# Fitting a nanobody to the loops and helix of a DUF2505 protein

How does a binder grip a surface built largely from loops? On the DUF2505 domain-containing protein from Algiphilus, the site mixed nonpolar side chains with exposed backbone groups, beside a helix bearing lysines. A partner had to cover the greasy parts without stranding polar groups away from water.

The target sequence: MKHSMQSRYPASKAVVLRMFADRAFHERKLTHMGIESFEVLEHSAEDGRFRIKVARDVPVNLPGLKKASGSSRVVHTEDWDLEAGTAAISAEPKGMPLEMWCDARIVDDGDDACVVHYDWEIKASVPVVGRKLEKFVASDMESRAADEVKAGCRFLDDYR

The starting binder, a 122-residue nanobody: QVQLQESGGGLVQAGGSLRLSCAASGTLSNVLFMGWYRQAPGKERELVAGIFSNGITNYADSVKGRFTISRDNAKNTVYLQMNSLKPEDTAVYYCAVIKFDDSDDVKLLIYWGQGTQVTVSS

A model of the two together, with the target as the first chain:
Amino acid sequence: MKHSMQSRYPASKAVVLRMFADRAFHERKLTHMGIESFEVLEHSAEDGRFRIKVARDVPVNLPGLKKASGSSRVVHTEDWDLEAGTAAISAEPKGMPLEMWCDARIVDDGDDACVVHYDWEIKASVPVVGRKLEKFVASDMESRAADEVKAGCRFLDDYR
Amino acid sequence: QVQLQESGGGLVQAGGSLRLSCAASGTLSNVLFMGWYRQAPGKERELVAGIFSNGITNYADSVKGRFTISRDNAKNTVYLQMNSLKPEDTAVYYCAVIKFDDSDDVKLLIYWGQGTQVTVSS
């Protein structure tokens, strides 16, 4: 299932890219969002590229699963081309029949704002209900988008 | 509507084994997941083991290697084989079914059994 989303930030592309390309931002954002269990598995920042891979325990909106000890781990990867302002993103919910990947691009919206465009692909490998699970995941992502932007904006002034 | 009937709980010595059964009936269309949760006194309900409709299994770390979930699709029944039981496994064990609502593609519903007591004595 293809699902496109947009997030608007009240800062230029250059400012937001500096923020996204900082390991400390990713860690502080997770802590601010109440995600207490996470681990940075891979990180590099060289030759105009920023890559980060984080394993994190997140509440999923599946009833009963979000309280399961150790069973909600999501491996999240971002790989930014900082000159192009584009990224490859993936999310792998461990123990779930889901594959998720995204092409992201960030575009200036005047001098003091930008928009990040996310083009998601969501693939559920379950018979009969795969399409329904893909729709549920897309709806869940949409419902969290504003809070994700708010969490990013909390630290935005550090990068101006 | 889904009805769930658990059986197989009881009192067992540490190191012993039990097998739980959960028979599901009613409207079983759009089932995503069937599994076992447990709740010890004063604790939150937690996932023990479950199985997705594609056969992928999920286990809590505390039971990996000791517990095995299996499913009989013809009987709409899931089983939990519990080996090498410890006193800390003492809890009420609940069967659960997670399914999509038949009329709303994005609405998940969860149905619970009445629970079966497992008591592991030292």

All structures and effects on binding were computed, not measured. Numbering runs sequentially along each chain, rather than by an antibody scheme.

At the start, the binder's CDR2 loop lay against target M96, P97 and V126. CDR3 covered target L62, P63 and the helical residues K132, L133, K135 and F136, while CDR1 reached target L65, V129 and the helix. Each round mutated the best design so far, the incumbent, and was judged against it.

## Round 1: L32I

The L32I variant was predicted to bind the target worse. In CDR1, leucine had rested against target L133. Isoleucine kept that contact and added target V129, while elsewhere binder E46 met target S69 and binder I110 lost target P63. Branching nearer the backbone may have disturbed the fit, and the starting design stayed.

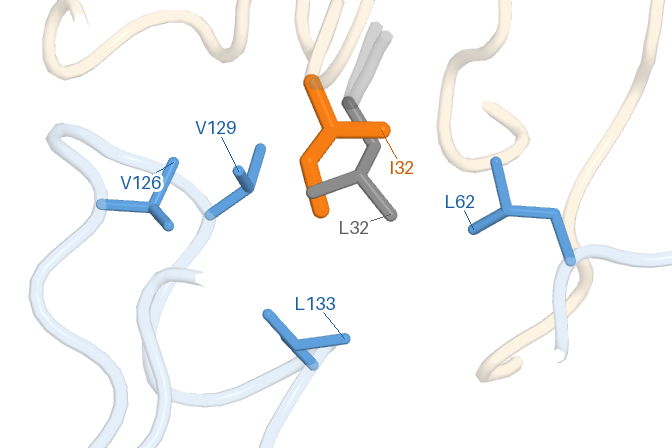
L32I near target L62, V126, V129 and L133, with the old side chain gray, the new one orange and target residues blue. Only one of the repeated predictions is pictured each time, with dashes for its possible hydrogen bonds; some don't hold up in repeat predictions, and the text doesn't count them.

## Round 2: I56M

With I56M, the binder's predicted affinity rose. Isoleucine at this CDR2 position had reached only target P97, whereas methionine lay along G95, M96 and P97. Its longer, flexible side chain probably followed the target loop more closely. This variant became the incumbent.

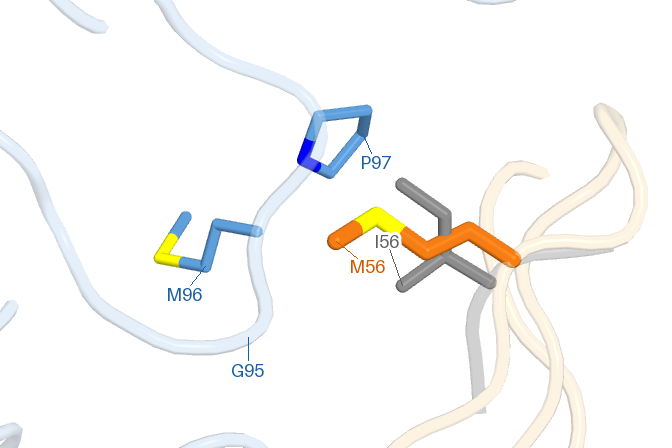
I56M beside target G95, M96 and P97.

## Round 3: S53T

The S53T variant kept its modelled affinity. Both serine and threonine, in CDR2, only grazed target V126, P127 and V129, so the added methyl group apparently found little to cover. Some contacts shifted elsewhere, including the loss of a hydrogen bond from binder N58 to the target G95 backbone. The mutation was not kept.

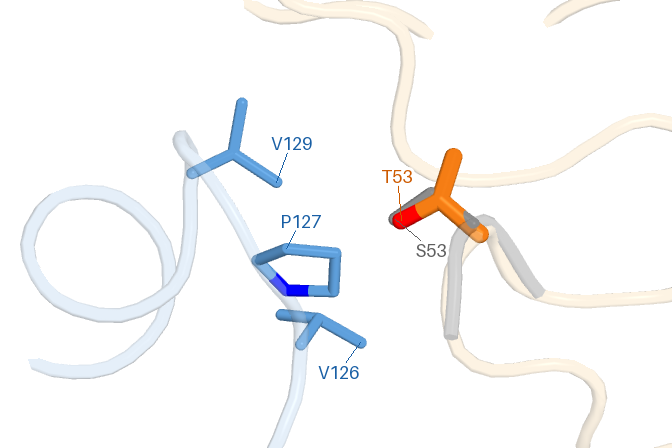
S53T near target V126, P127 and V129.

## Round 4: N54G+I98R

Carrying N54G+I98R, the binder was expected to bind about as before. Glycine in CDR2 gave up asparagine's hydrogen bond to the target S125 backbone. In CDR3, arginine replaced a scarcely engaged isoleucine and hydrogen-bonded to target N61 and the backbone of L62. Loss and gain may have cancelled, but neither mutation was tried alone. The incumbent stayed.

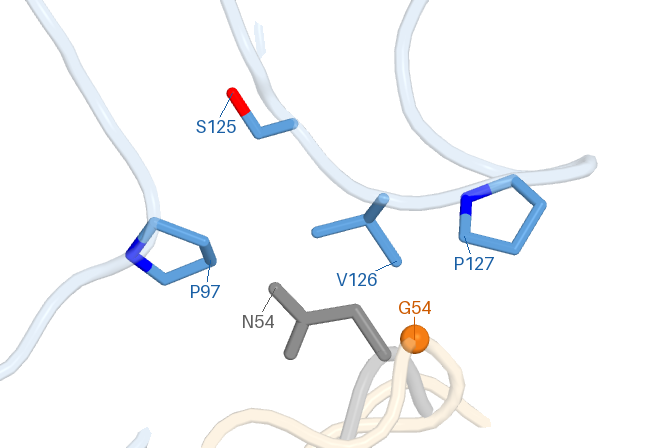
N54G near target P97, S125, V126 and P127.

## Round 5: F52W+L109Y

The computed effect of F52W+L109Y on binding was favorable. In CDR2, phenylalanine had touched target M96 and P97. Tryptophan kept both, reached target L62 and L65, and hydrogen-bonded to the target G95 backbone. Its larger ring system can bridge two loops and carries an NH donor that phenylalanine lacks.

CDR3 position 109 made no lasting target contact before or after, so tryptophan was the likelier cause, though this was not isolated. Binder D101 also gained a backbone hydrogen bond to target K132, while binder D105 lost its salt bridge to that lysine. Both mutations joined I56M in the incumbent.

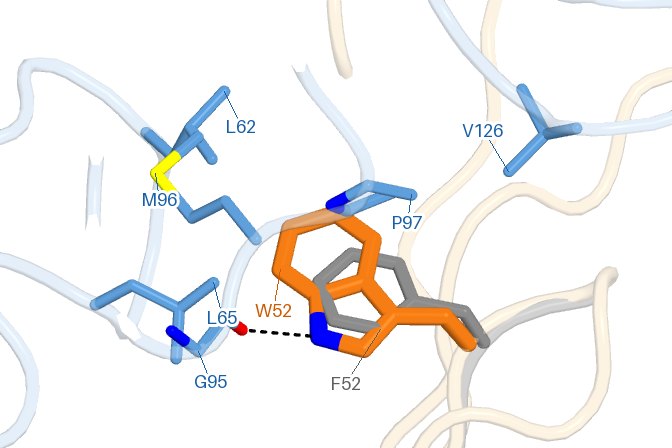
F52W among target L62, L65, G95, M96, P97 and V126.

## Round 6: W52L+N58Y

The W52L+N58Y variant was predicted to bind far worse and was dropped. Leucine retained only target P97, giving up L62, L65, M96 and the hydrogen bond to G95. Tyrosine, also in CDR2, preserved asparagine's contact and hydrogen bond with target G95. Binder F33 lost target L65, and binder Y37 lost its hydrogen bond to target G64. Removing the bridging ring was the plausible cause, although tyrosine's bulk could have contributed.

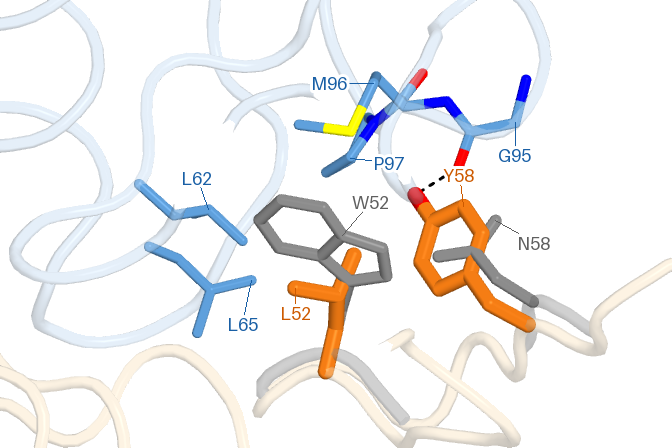
W52L+N58Y near target L62, L65, G95, M96 and P97.

## Round 7: L108E

With L108E, predicted affinity fell. This CDR3 leucine had nestled against target L62, P63 and F136, and glutamate kept only the latter two. Binder F33 also lost target L65. A carboxylate among nonpolar groups probably paid for shedding water without finding a charged partner. Leucine stayed.

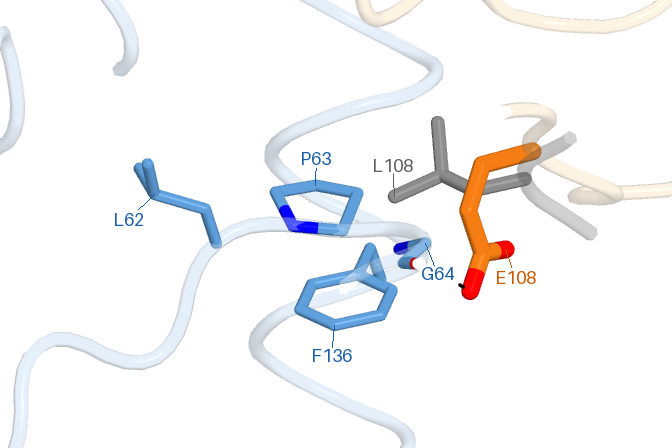
L108E beside target L62, P63, G64 and F136.

## Round 8: D101P

The D101P variant held its computed affinity. Proline preserved the backbone hydrogen bond between this CDR3 position and target K132, suggesting that the aspartate side chain had contributed little. The incumbent was unchanged.

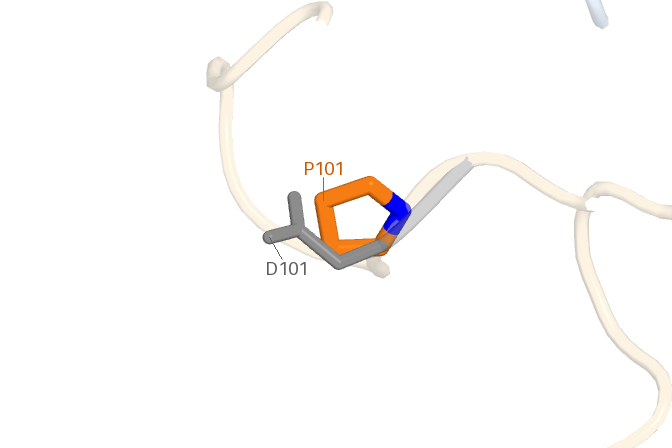
D101P, with no target residue close enough to be drawn.

## Round 9: D101P+S103N

Given D101P+S103N, the binder was expected to bind about as readily as the incumbent. Proline again kept the backbone bond to target K132, and CDR3 position 103, previously without a steady partner, gained its own backbone bond to that lysine. The new bond may simply have replaced one to water. Neither mutation was kept.

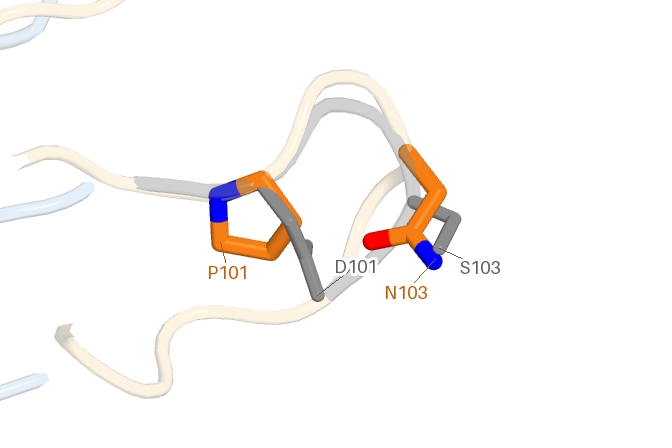
D101P+S103N, with no target residue near enough to appear.

## Round 10: S53T+V106P

The modelled effect of S53T+V106P was roughly neutral. Threonine again only brushed the target. In CDR3, valine had contacted target K135 and F136, whereas proline contacted K132 and K135. One small nonpolar residue seemed able to stand in for another along the helix, despite some lost contact with target G64 and L65 elsewhere. The incumbent stayed.

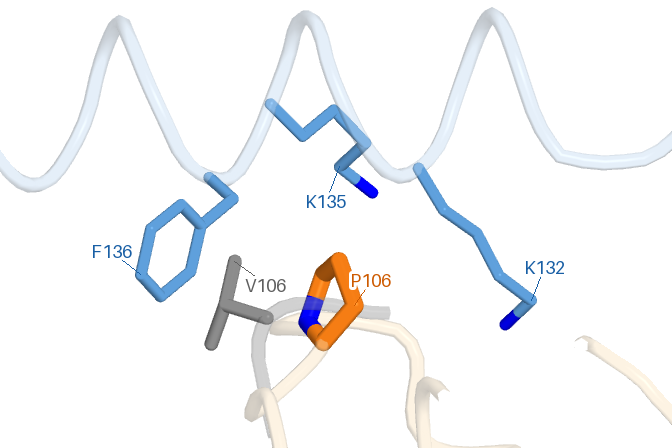
V106P beside target K132, K135 and F136.

## Round 11: W52F+M56I

The W52F+M56I variant was predicted to bind worse and was set aside. It restored both original CDR2 residues while retaining L109Y. Phenylalanine lost target L62, L65 and the hydrogen bond to G95, and isoleucine lost target M96. This supported binder W52 and M56 as a pair, without separating their contributions.

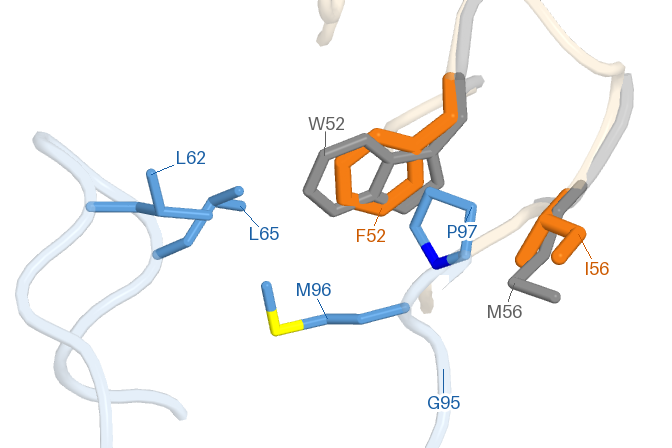
W52F+M56I near target L62, L65, G95, M96 and P97.

## Round 12: D101S+D105G

With D101S+D105G, predicted affinity stayed about where it was. Within CDR3, position 101 lost its backbone hydrogen bond to target K132, and position 105, previously only skimming that lysine, gained one. Neither negative charge appeared necessary, but the mutations were not carried forward.

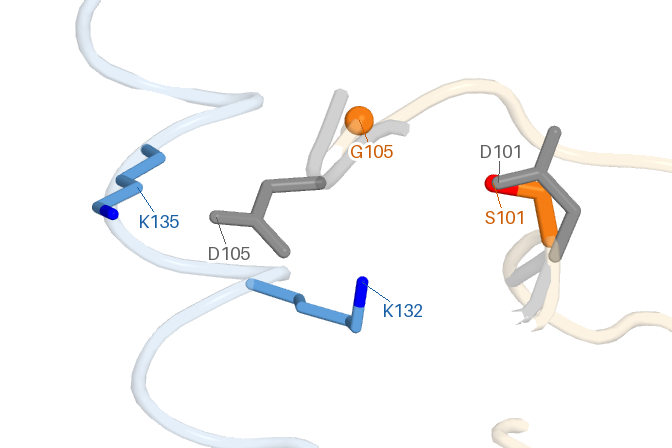
D101S+D105G near target K132 and K135.

## Round 13: S53T

The S53T variant, now made on the incumbent containing W52, again kept its computed affinity. Its glancing contacts with target V126, P127 and V129 were unchanged, so the larger neighbor had apparently given threonine no new role. Serine stayed.

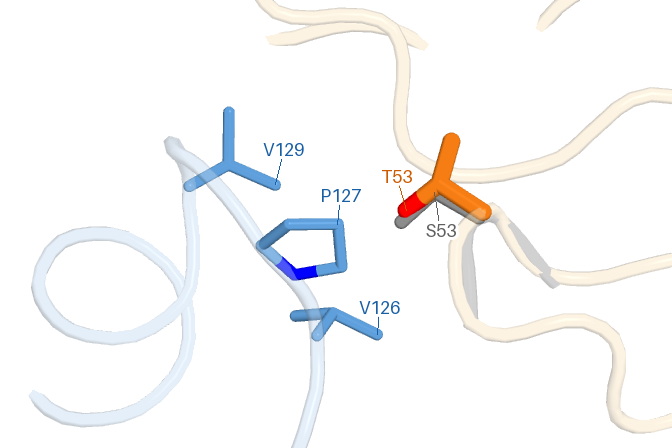
S53T alongside target V126, P127 and V129.

## Round 14: F100Y+D105V

Bearing F100Y+D105V, the binder was expected to bind far less readily, and both CDR3 mutations were dropped. Binder F100 had sat against target V129, K132, L133 and F136, while binder D105 had hardly reached K132. The variant could not be placed reliably on the target, so no new contacts could explain the result.

Burying tyrosine's hydroxyl in a largely nonpolar patch may have been costly. However, position 105's earlier tolerance of glycine did not guarantee tolerance of branched valine, so either mutation could have been responsible.

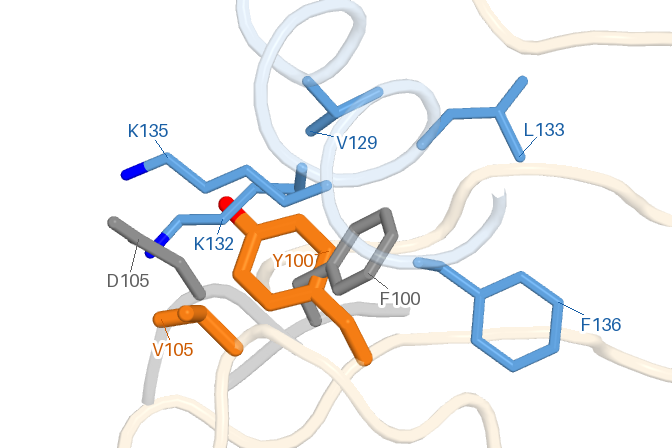
F100Y+D105V with target V129, K132, L133, K135 and F136.

## Round 15: N54Q+M56F

The predicted effect of N54Q+M56F was strongly unfavorable. In CDR2, glutamine kept the hydrogen bond to the target S125 backbone, but phenylalanine touched only target P97, losing G95 and M96. Binder L32, F33 and Y37 also lost interactions with target V126, L65 and G64, respectively. The rigid ring, the longer amide or both may have shifted the binder's seating. The incumbent stayed.

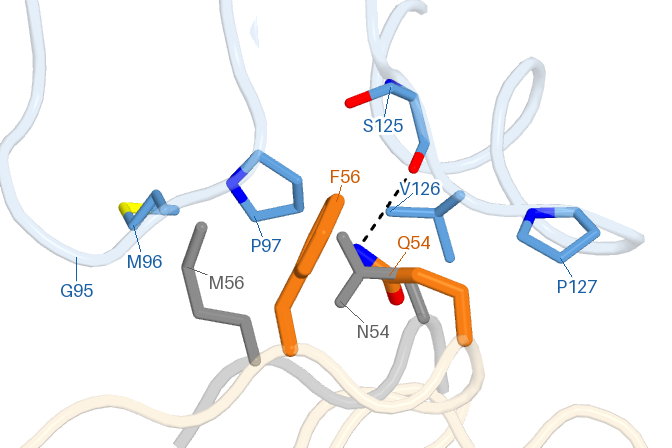
N54Q+M56F near target G95, M96, P97, S125, V126 and P127.

## The resulting design

The best design was the incumbent from round 5, carrying F52W+I56M+L109Y. It was predicted to bind far better than the start, with a confidently modelled interface.

Its sequence: QVQLQESGGGLVQAGGSLRLSCAASGTLSNVLFMGWYRQAPGKERELVAGIWSNGMTNYADSVKGRFTISRDNAKNTVYLQMNSLKPEDTAVYYCAVIKFDDSDDVKLYIYWGQGTQVTVSS

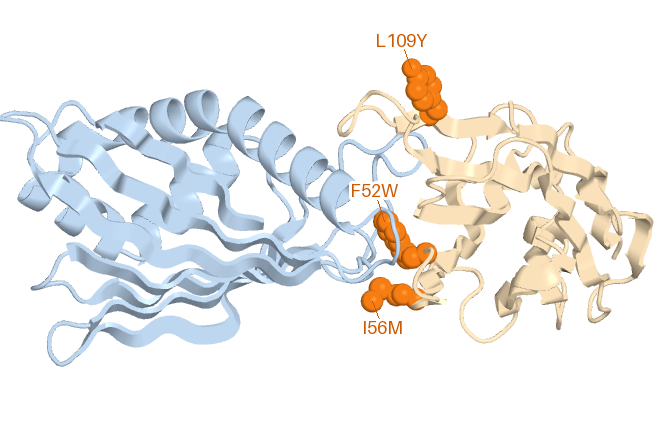
The final complex, with the target pale blue, the binder pale orange and the side chains changed by F52W+I56M+L109Y as orange spheres.

## What this target wants from a binder

The predictions favored nonpolar side chains shaped to the target's loops, supported by hydrogen bonds to its backbone. In CDR2, that meant a large aromatic donor, W52, spanning target L62, L65 and G95 through P97, with flexible M56 alongside. The small amides of binder N54 and N58 bonded to the backbone at target S125 and G95.

Elsewhere, the favored binder kept L32 against target L133, F100 against the helix, and L108 among target L62, P63 and F136. Binder positions 53, 101, 103, 105 and 106 accepted certain substitutions without predicted gain, and acidic partners for target K132 seemed dispensable.

The predictions argued against isoleucine at binder position 32 and negative charge at 108. With less certainty, because these mutations came in pairs, they also argued against a smaller side chain at 52, a rigid ring at 56 and an added hydroxyl at 100.